# Fitting a nanobody to a plasmid maintenance killer protein

How do you cover an oily patch when there are charges all around it? That is the problem posed by our target, the plasmid maintenance system killer protein from Arcicella. The site combines hydrophobic and acidic side chains on helices and strands with a polar loop, and burying a charge without a partner is costly. All the structures and binding changes here come from computation, and none has been checked by measurement.

Here is the target: MIVEFISEELLNLYVGNQKGKPKFQESVLRQYRKVIDLMLSVESIADLRQFKSLNLHALERELVGKFAVRVNMKYRIVFSLIEDEIQIEGILVEDLTDYH

And here is the starting nanobody: QVQLVESGGGLVQAGGSLRLSCAASGSISNVKAMGWYRQAPGKQRELVAAIVGRRITYYADSVKGRFTLSRDNAKNTVYLQMNSLKPEDTAVYYCNVKNNNFYWGQGTQVTVSS

Predicted structure:
């Protein structure tokens, strides 16, 4: 799928160019990058659902229209779905955040 | 083991153009992302432009409309076309390639005189 990032910070976490004080342990970043790589490798959200360990689910209430996937026991990736100009299905990565 | 080599830097007058190239010293498989970063004296390295997967996904606001990132898949080479150069574009420019590993070039100096 196409993967875009809502912020430079989230892209920098993916490419290994973190700035300033570390916000995440390296094990979290390693898993974040693995999940992004998986998103790039699949063709649709339906393919991504096959990976049960990701616990892919739609979010509700103030986050309606967004999705989450698991990074570890504490962290998740929040994202929305997008299409590019040629209508290829894609993901907009919006946050790497804890469960609270 | 594999190194990225930047080329095409140099001295140019404001309003001029340069084209940066980034080539690998060996084969890099399963490339997930490629991009250009820059670091001016006394500043942190900043992201200039990036391709993630098959799409250009980022340009810094300061370079939008002036810089164009492109890729030659046959040569596995990434380019940065820099037009309408300004003195604030003066920096060392680094290319980056990511697969399961991170690869960084040694950098090429770009100097824009007023």
């Amino acid at each position: 799928m196409i993967v875009e990032f809502i912020s430079e910070e989230l892209l920098n976490l993916y490419v290994g160019n973190q700035k300033g004080k570390p916000k995440f342990q390296e094990s979290v970043l390693r898993q974040y990058r693995k999940v992004i790589d998986l998103m790039l490798s699949v063709e649709s959200i339906a393919d991504l659902r096959q990976f049960k360990s990701l616990n892919l689910h739609a979010l509700e209430r103030e986050l309606v229209g967004k999705f989450a996937v698991r990074v570890n026991m504490k962290y998740r990736i929040v994202f929305s779905l997008i299409e590019d100009e040629i209508q290829i299905e894609g993901i907009l990565v919006e946050d790497l955040t804890d469960y609270h | 083991q594999v190194q990225l080599v930047e080329s095409g830097g140099g001295l140019v007058q404001a309003g001029g153009s340069l084209r940066l190239s980034c080539a690998a010293s060996g084969s890099i498989s399963n490339v997930k992302a490629m991009g250009w970063y820059r670091q001016a004296p006394g500043k942190q390295r900043e992201l200039v432009a990036a391709i993630v997967g098959r799409r250009i996904t980022y340009y810094a606001d300061s370079v939008k409309g002036r810089f164009t990132l492109s890729r030659d898949n046959a040569k596995n080479t990434v380019y940065l076309q820099m037009n309408s150069l300004k003195p604030e574009d003066t920096a060392v420019y680094y290319c980056n390639v990511k697969n399961n590993n991170f690869y960084w070039g040694q950098g090429t100096q770009v100097t824009v005189s007023s």

Numbering runs sequentially along each chain, without an antibody scheme. Every mutation is in the binder, and each design is built on the best so far, which we'll call the current lead.

## A33V and A50G

We begin with two binder alanines. Ala33 in CDR1 grazes target Tyr14 and Val15, while Ala50 in CDR2 brushes target Leu11. Were the binder to take on A33V and A50G, the predicted result would be a large loss of binding. No reliable pose emerges, so we can't assign blame, and the starting design stays.

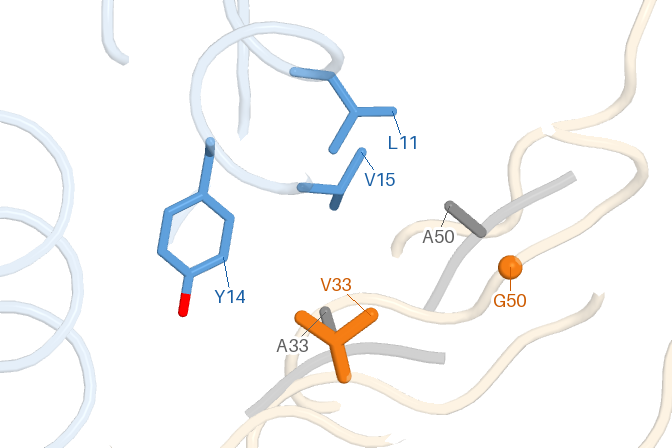
A33V and A50G near target Leu11, Tyr14 and Val15, with old side chains gray, new ones orange and target residues blue. In every panel, a dashed line is a polar contact in that particular model; the discussion ignores those that don't recur across predictions.

## I56P and F102L

Binder Ile56 in CDR2 has no lasting target contact, and Phe102 in CDR3 rests on target Val15, Gly16 and Arg33. Predicted binding under I56P and F102L is improved, and this becomes the current lead.

Leu102 lies against target Gly16 and Asn17, while Pro56 stays clear. Binder Ala50 and Val52 now pack on target Leu11, although binder Lys98 loses its salt bridge to target Asp37. Leucine may fit the target loop better, or proline may stiffen CDR2.

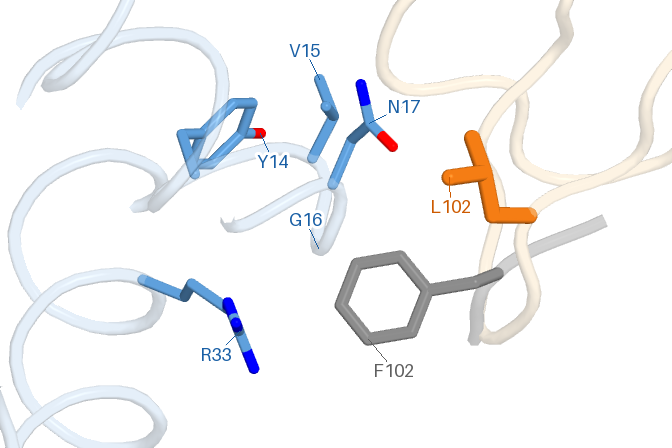
F102L beside target Tyr14, Val15, Gly16, Asn17 and Arg33.

## Y58M and K98R

Binder Tyr58 in CDR2 covers target Glu8 and Leu11, and Lys98 in CDR3 leans on target Val15. Here's the takeaway for Y58M and K98R: modelled binding deteriorates.

Met58 extends its reach to target Phe5 and Ser7. Arg98 forms a salt bridge with target Asp37 but also approaches target Arg33, and repulsion between those positive charges may outweigh the gains. We keep the current lead.

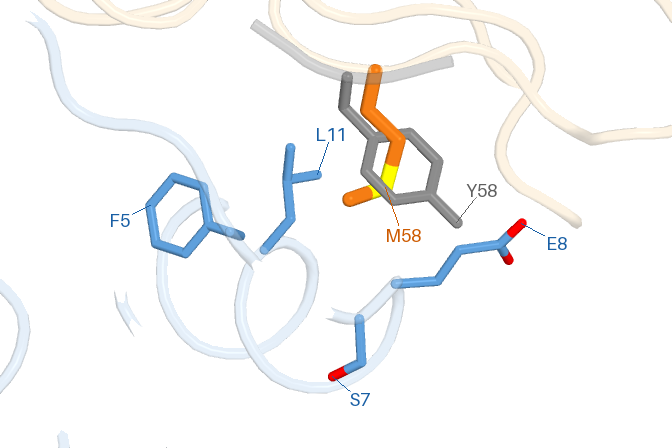
Y58M with target Phe5, Ser7, Glu8 and Leu11.

## R54Y and K98R

Now the same replacement of Lys98, which sits on target Val15, is paired with a mutation at CDR2's Arg54, which makes no steady contact. Computed against the current lead, R54Y with K98R comes out negative for binding.

Tyr54 finds no partner either. Arg98 hydrogen-bonds to the backbone of target Tyr14, Val15 and Gly16, yet again sits near target Arg33. That recurring proximity makes repulsion a reasonable suspect, and neither mutation stays.

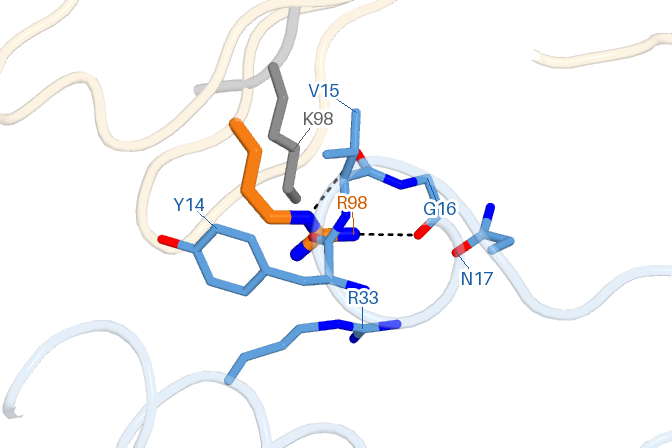
K98R among target Tyr14, Val15, Gly16, Asn17 and Arg33.

## A50L and K98L

Here leucines replace binder Ala50, on target Leu11, and binder Lys98, on target Val15. It seems from the prediction that the A50L and K98L variant binds less strongly than the current lead.

Leu50 still meets target Leu11, and Leu98 touches target Tyr14 and Val15. But binder Val52 leaves Leu11, and binder Arg55 loses its salt bridge to target Glu4. Extra bulk at 50 may displace its neighbors, so even a hydrophobic match can have a cost. We drop both.

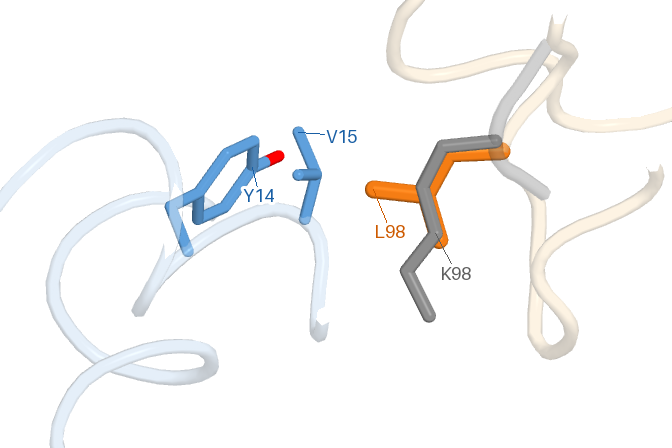
K98L next to target Tyr14 and Val15.

## A50I and G53L

Both positions are in CDR2, where Ala50 contacts target Leu11 and Gly53 skims target Leu40. Were the binder to adopt A50I and G53L, we would expect much weaker binding.

Ile50 adds contact with target Val15, but Leu53 still only skims Leu40. The binder's framework loses backbone hydrogen bonds from Arg45 to target Lys19 and from Leu47 to target Glu8. Perhaps the larger side chains disturb how the nanobody sits. The current lead stands.

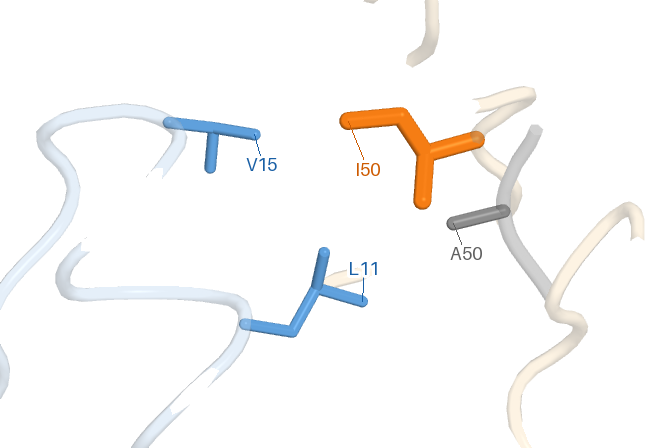
A50I beside target Leu11 and Val15.

## G53Q and Y58W

Again we take binder Gly53, at the edge of target Leu40, this time with Tyr58, over target Glu8 and Leu11. Modelled binding under G53Q and Y58W is severely impaired.

Gln53 packs on Leu40, and Trp58 keeps the tyrosine's partners, but the pose shifts and the same framework hydrogen bonds disappear. Tryptophan may be too bulky, or the loop may need glycine's backbone freedom. Neither is kept.

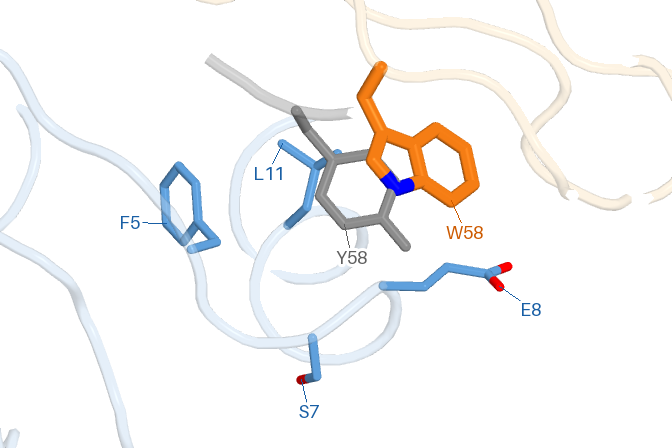
Y58W with target Phe5, Ser7, Glu8 and Leu11.

## A33D and G53A

Binder Ala33 lightly touches target Tyr14 and Val15, as Gly53 does target Leu40. The takeaway for A33D and G53A is that predicted binding deteriorates sharply.

Without a trustworthy pose we can only speculate. Aspartate would put a charge against a hydrophobic patch, and even alanine restricts a backbone more than glycine does. We set the pair aside.

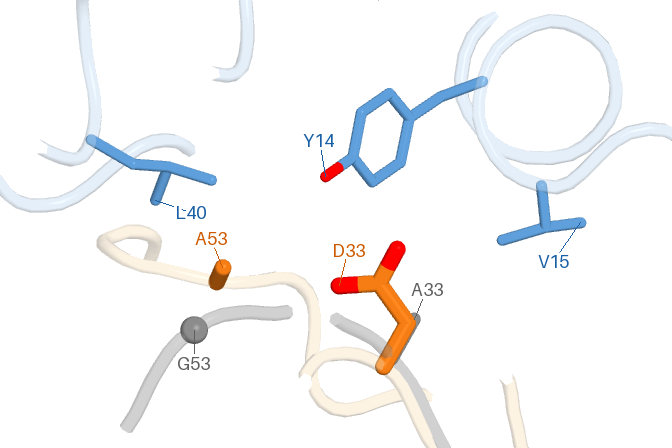
A33D and G53A laid onto the current lead's pose, near target Tyr14, Val15 and Leu40.

## R55Y and Y58L

In CDR2, Arg55 rests on target Ile2 and pairs with target Glu4, while Tyr58 lies across target Glu8 and Leu11. Computed against the current lead, R55Y with Y58L is strongly negative for binding. The variant has no dependable pose, so contacts can't explain the loss, and it goes no further.

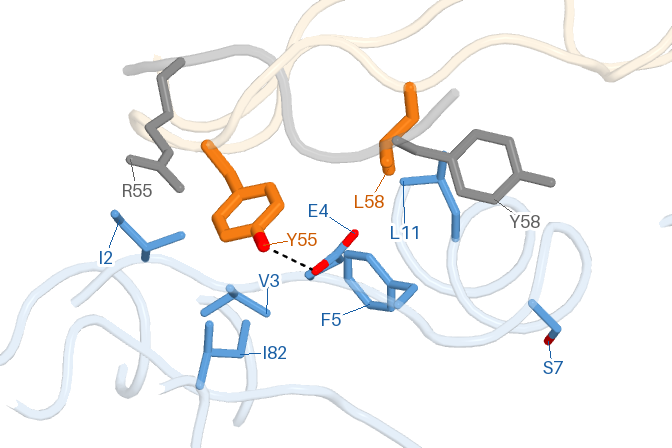
R55Y and Y58L near target Ile2, Val3, Glu4, Phe5, Ser7, Leu11 and Ile82.

## Y58N and K98M

These mutations replace binder Tyr58, on target Glu8 and Leu11, and binder Lys98, on target Val15. The Y58N and K98M variant seems, in the model, to bind far less strongly than the current lead.

Again the pose is uncertain. A short, polar asparagine may cover Leu11 poorly, though losing the lysine could matter too. We retain neither.

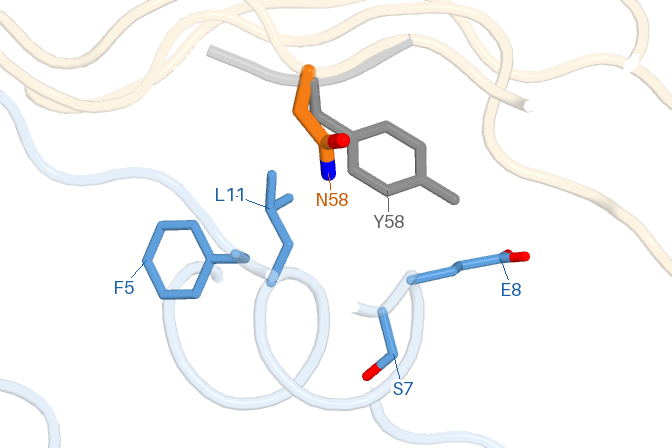
Y58N laid onto the current lead's pose, beside target Phe5, Ser7, Glu8 and Leu11.

## T57S and Y58H

These are CDR2 neighbors: Thr57 touches target Glu4, and Tyr58 touches target Glu8 and Leu11. Were the binder to take on T57S and Y58H, predicted binding would be about the same.

Ser57 lets go of Glu4, while His58 preserves the tyrosine's packing, suggesting that a smaller ring can serve. Gains and losses elsewhere appear to balance, and the current lead remains.

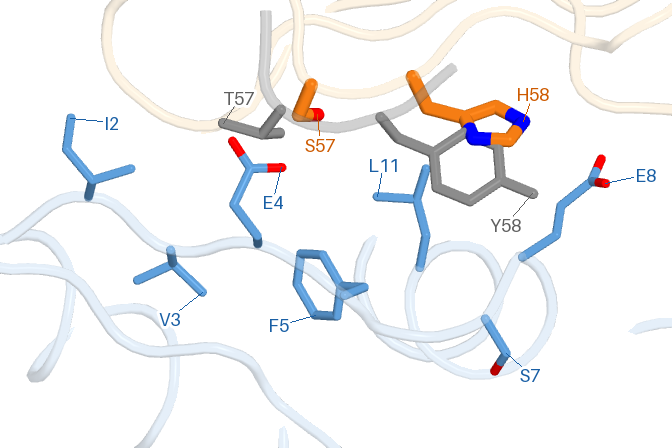
Y58H and T57S along target Ile2, Val3, Glu4, Phe5, Ser7, Glu8 and Leu11.

## A33W and L102H

Binder Ala33 just reaches target Tyr14 and Val15, and Leu102 sits on target Gly16 and Asn17. Under A33W and L102H, predicted binding is badly impaired.

Trp33 packs on target Leu11 and Val15, and His102 hydrogen-bonds to that valine's backbone. However, binder Ala50 loses target Leu11 and binder Val52 loses target Tyr14. The big indole may crowd them out, though histidine could share the blame. Both are discarded.

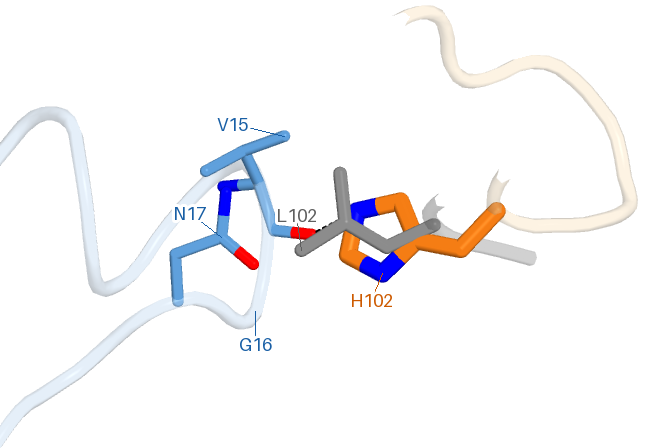
L102H beside target Val15, Gly16 and Asn17.

## Y58M and N96M

Methionines now replace binder Tyr58, over target Glu8 and Leu11, and CDR3's Asn96, which has no stable contact. Here's the takeaway for Y58M and N96M: computed binding improves, and we carry both forward.

Met58 again spans target Phe5, Ser7, Glu8 and Leu11, while Met96 only grazes target Val15. A flexible, nonpolar chain plausibly suits this surface. The earlier loss with Y58M may then reflect K98R, although N96M could be helping here.

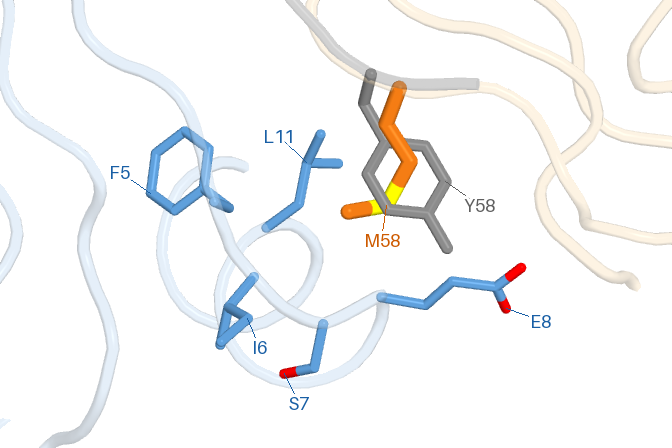
Y58M against target Phe5, Ile6, Ser7, Glu8 and Leu11.

## A50I and R55N

In the current lead, Ala50 packs on target Leu11, and Arg55 touches target Ile2 while forming a salt bridge with target Asp84. For A50I with R55N, the computed outcome is negative for binding.

Ile50 keeps Leu11, and Asn55 trades the salt bridge for a hydrogen bond to the backbone of target Val3. Binder Val52 and Met58 both leave target Phe5, consistent with bulk at 50 unsettling CDR2. We keep neither mutation.

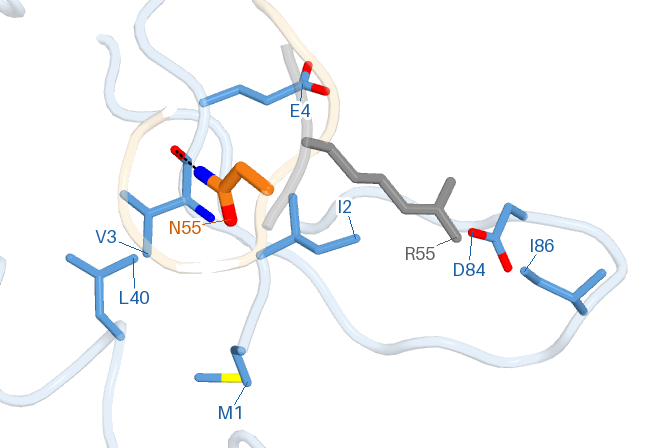
R55N near target Met1, Ile2, Val3, Glu4, Leu40, Asp84 and Ile86.

## A33H and R54K

Binder Ala33 now brushes only target Val15, and Arg54 still has no regular partner. The model suggests that the A33H and R54K variant binds much less strongly than the current lead.

No convincing pose appears. Histidine may be too large or polar at 33, but we can't separate the mutations, and both are dropped.

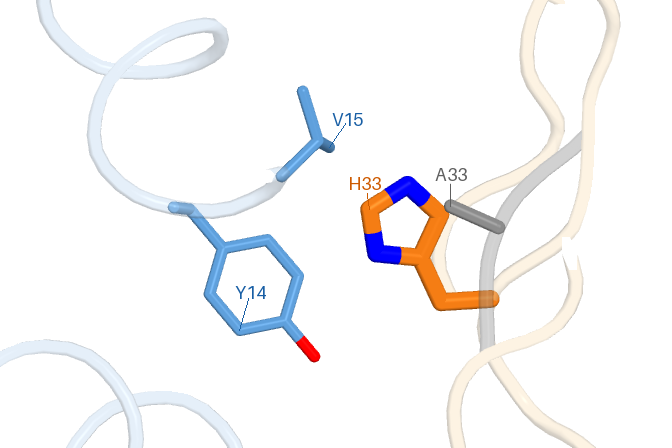
A33H near target Tyr14 and Val15.

## A33V and R55G

Binder Ala33 grazes target Val15, while Arg55 contacts target Ile2 and Asp84. Were the binder to take on A33V and R55G, the predicted result would be better binding, so this becomes the current lead.

Val33 packs on target Tyr14 and Val15. Gly55 gives up the salt bridge and scarcely meets Ile2, while binder Pro56 now reaches target Glu4. Valine may fill a small gap, and glycine may let CDR2 settle. Recall that A33V lost when paired with A50G in the starting design, so context seems to matter.

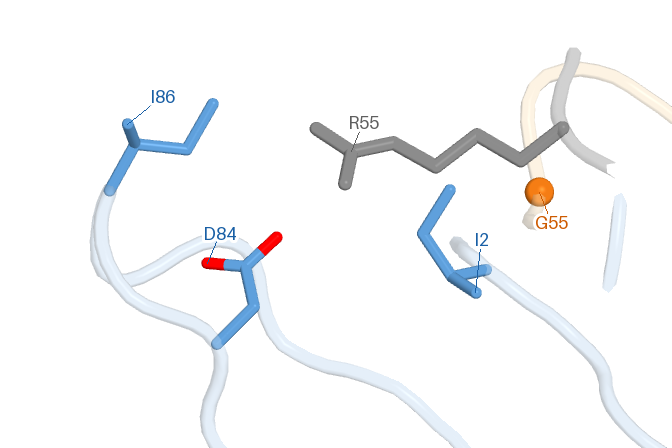
R55G near target Ile2, Asp84 and Ile86.

## What this target wants

That last design is the best overall, carrying A33V, R55G, I56P, Y58M, N96M and F102L. Its modelled interface is confident, and it is predicted to bind far better than the start.

Here is its sequence: QVQLVESGGGLVQAGGSLRLSCAASGSISNVKVMGWYRQAPGKQRELVAAIVGRGPTMYADSVKGRFTLSRDNAKNTVYLQMNSLKPEDTAVYYCMVKNNNLYWGQGTQVTVSS

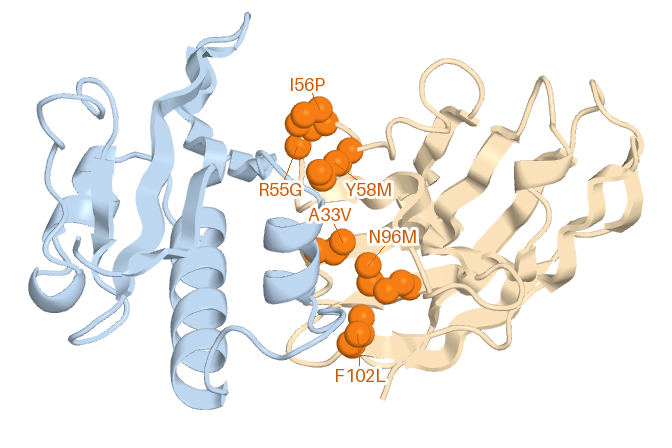
The final complex, with the target pale blue, the binder pale orange and side chains that differ from the start as orange spheres.

The predictions favor modest, nonpolar side chains over the target's hydrophobic patch: binder Val33 on Tyr14 and Val15, Val52 on Phe5, Leu47 and Met58 on Leu11, and Leu102 on Val15 and Gly16. Around them, binder Lys32 pairs with target Asp37, and framework Tyr37 and the Arg45 backbone hydrogen-bond to target Asn12 and Lys19.

They also favor keeping the binder's Ala50, Gly53 and Lys98, and they accommodate Gly55, Pro56 and Met96. They argue against bulk at 50, rings or a negative charge at 33, and an arginine at 98 near target Arg33. Because the mutations came in pairs, these preferences are inferences. Across the designs, an added contact often fails to improve predicted binding, so always ask what its neighbors give up.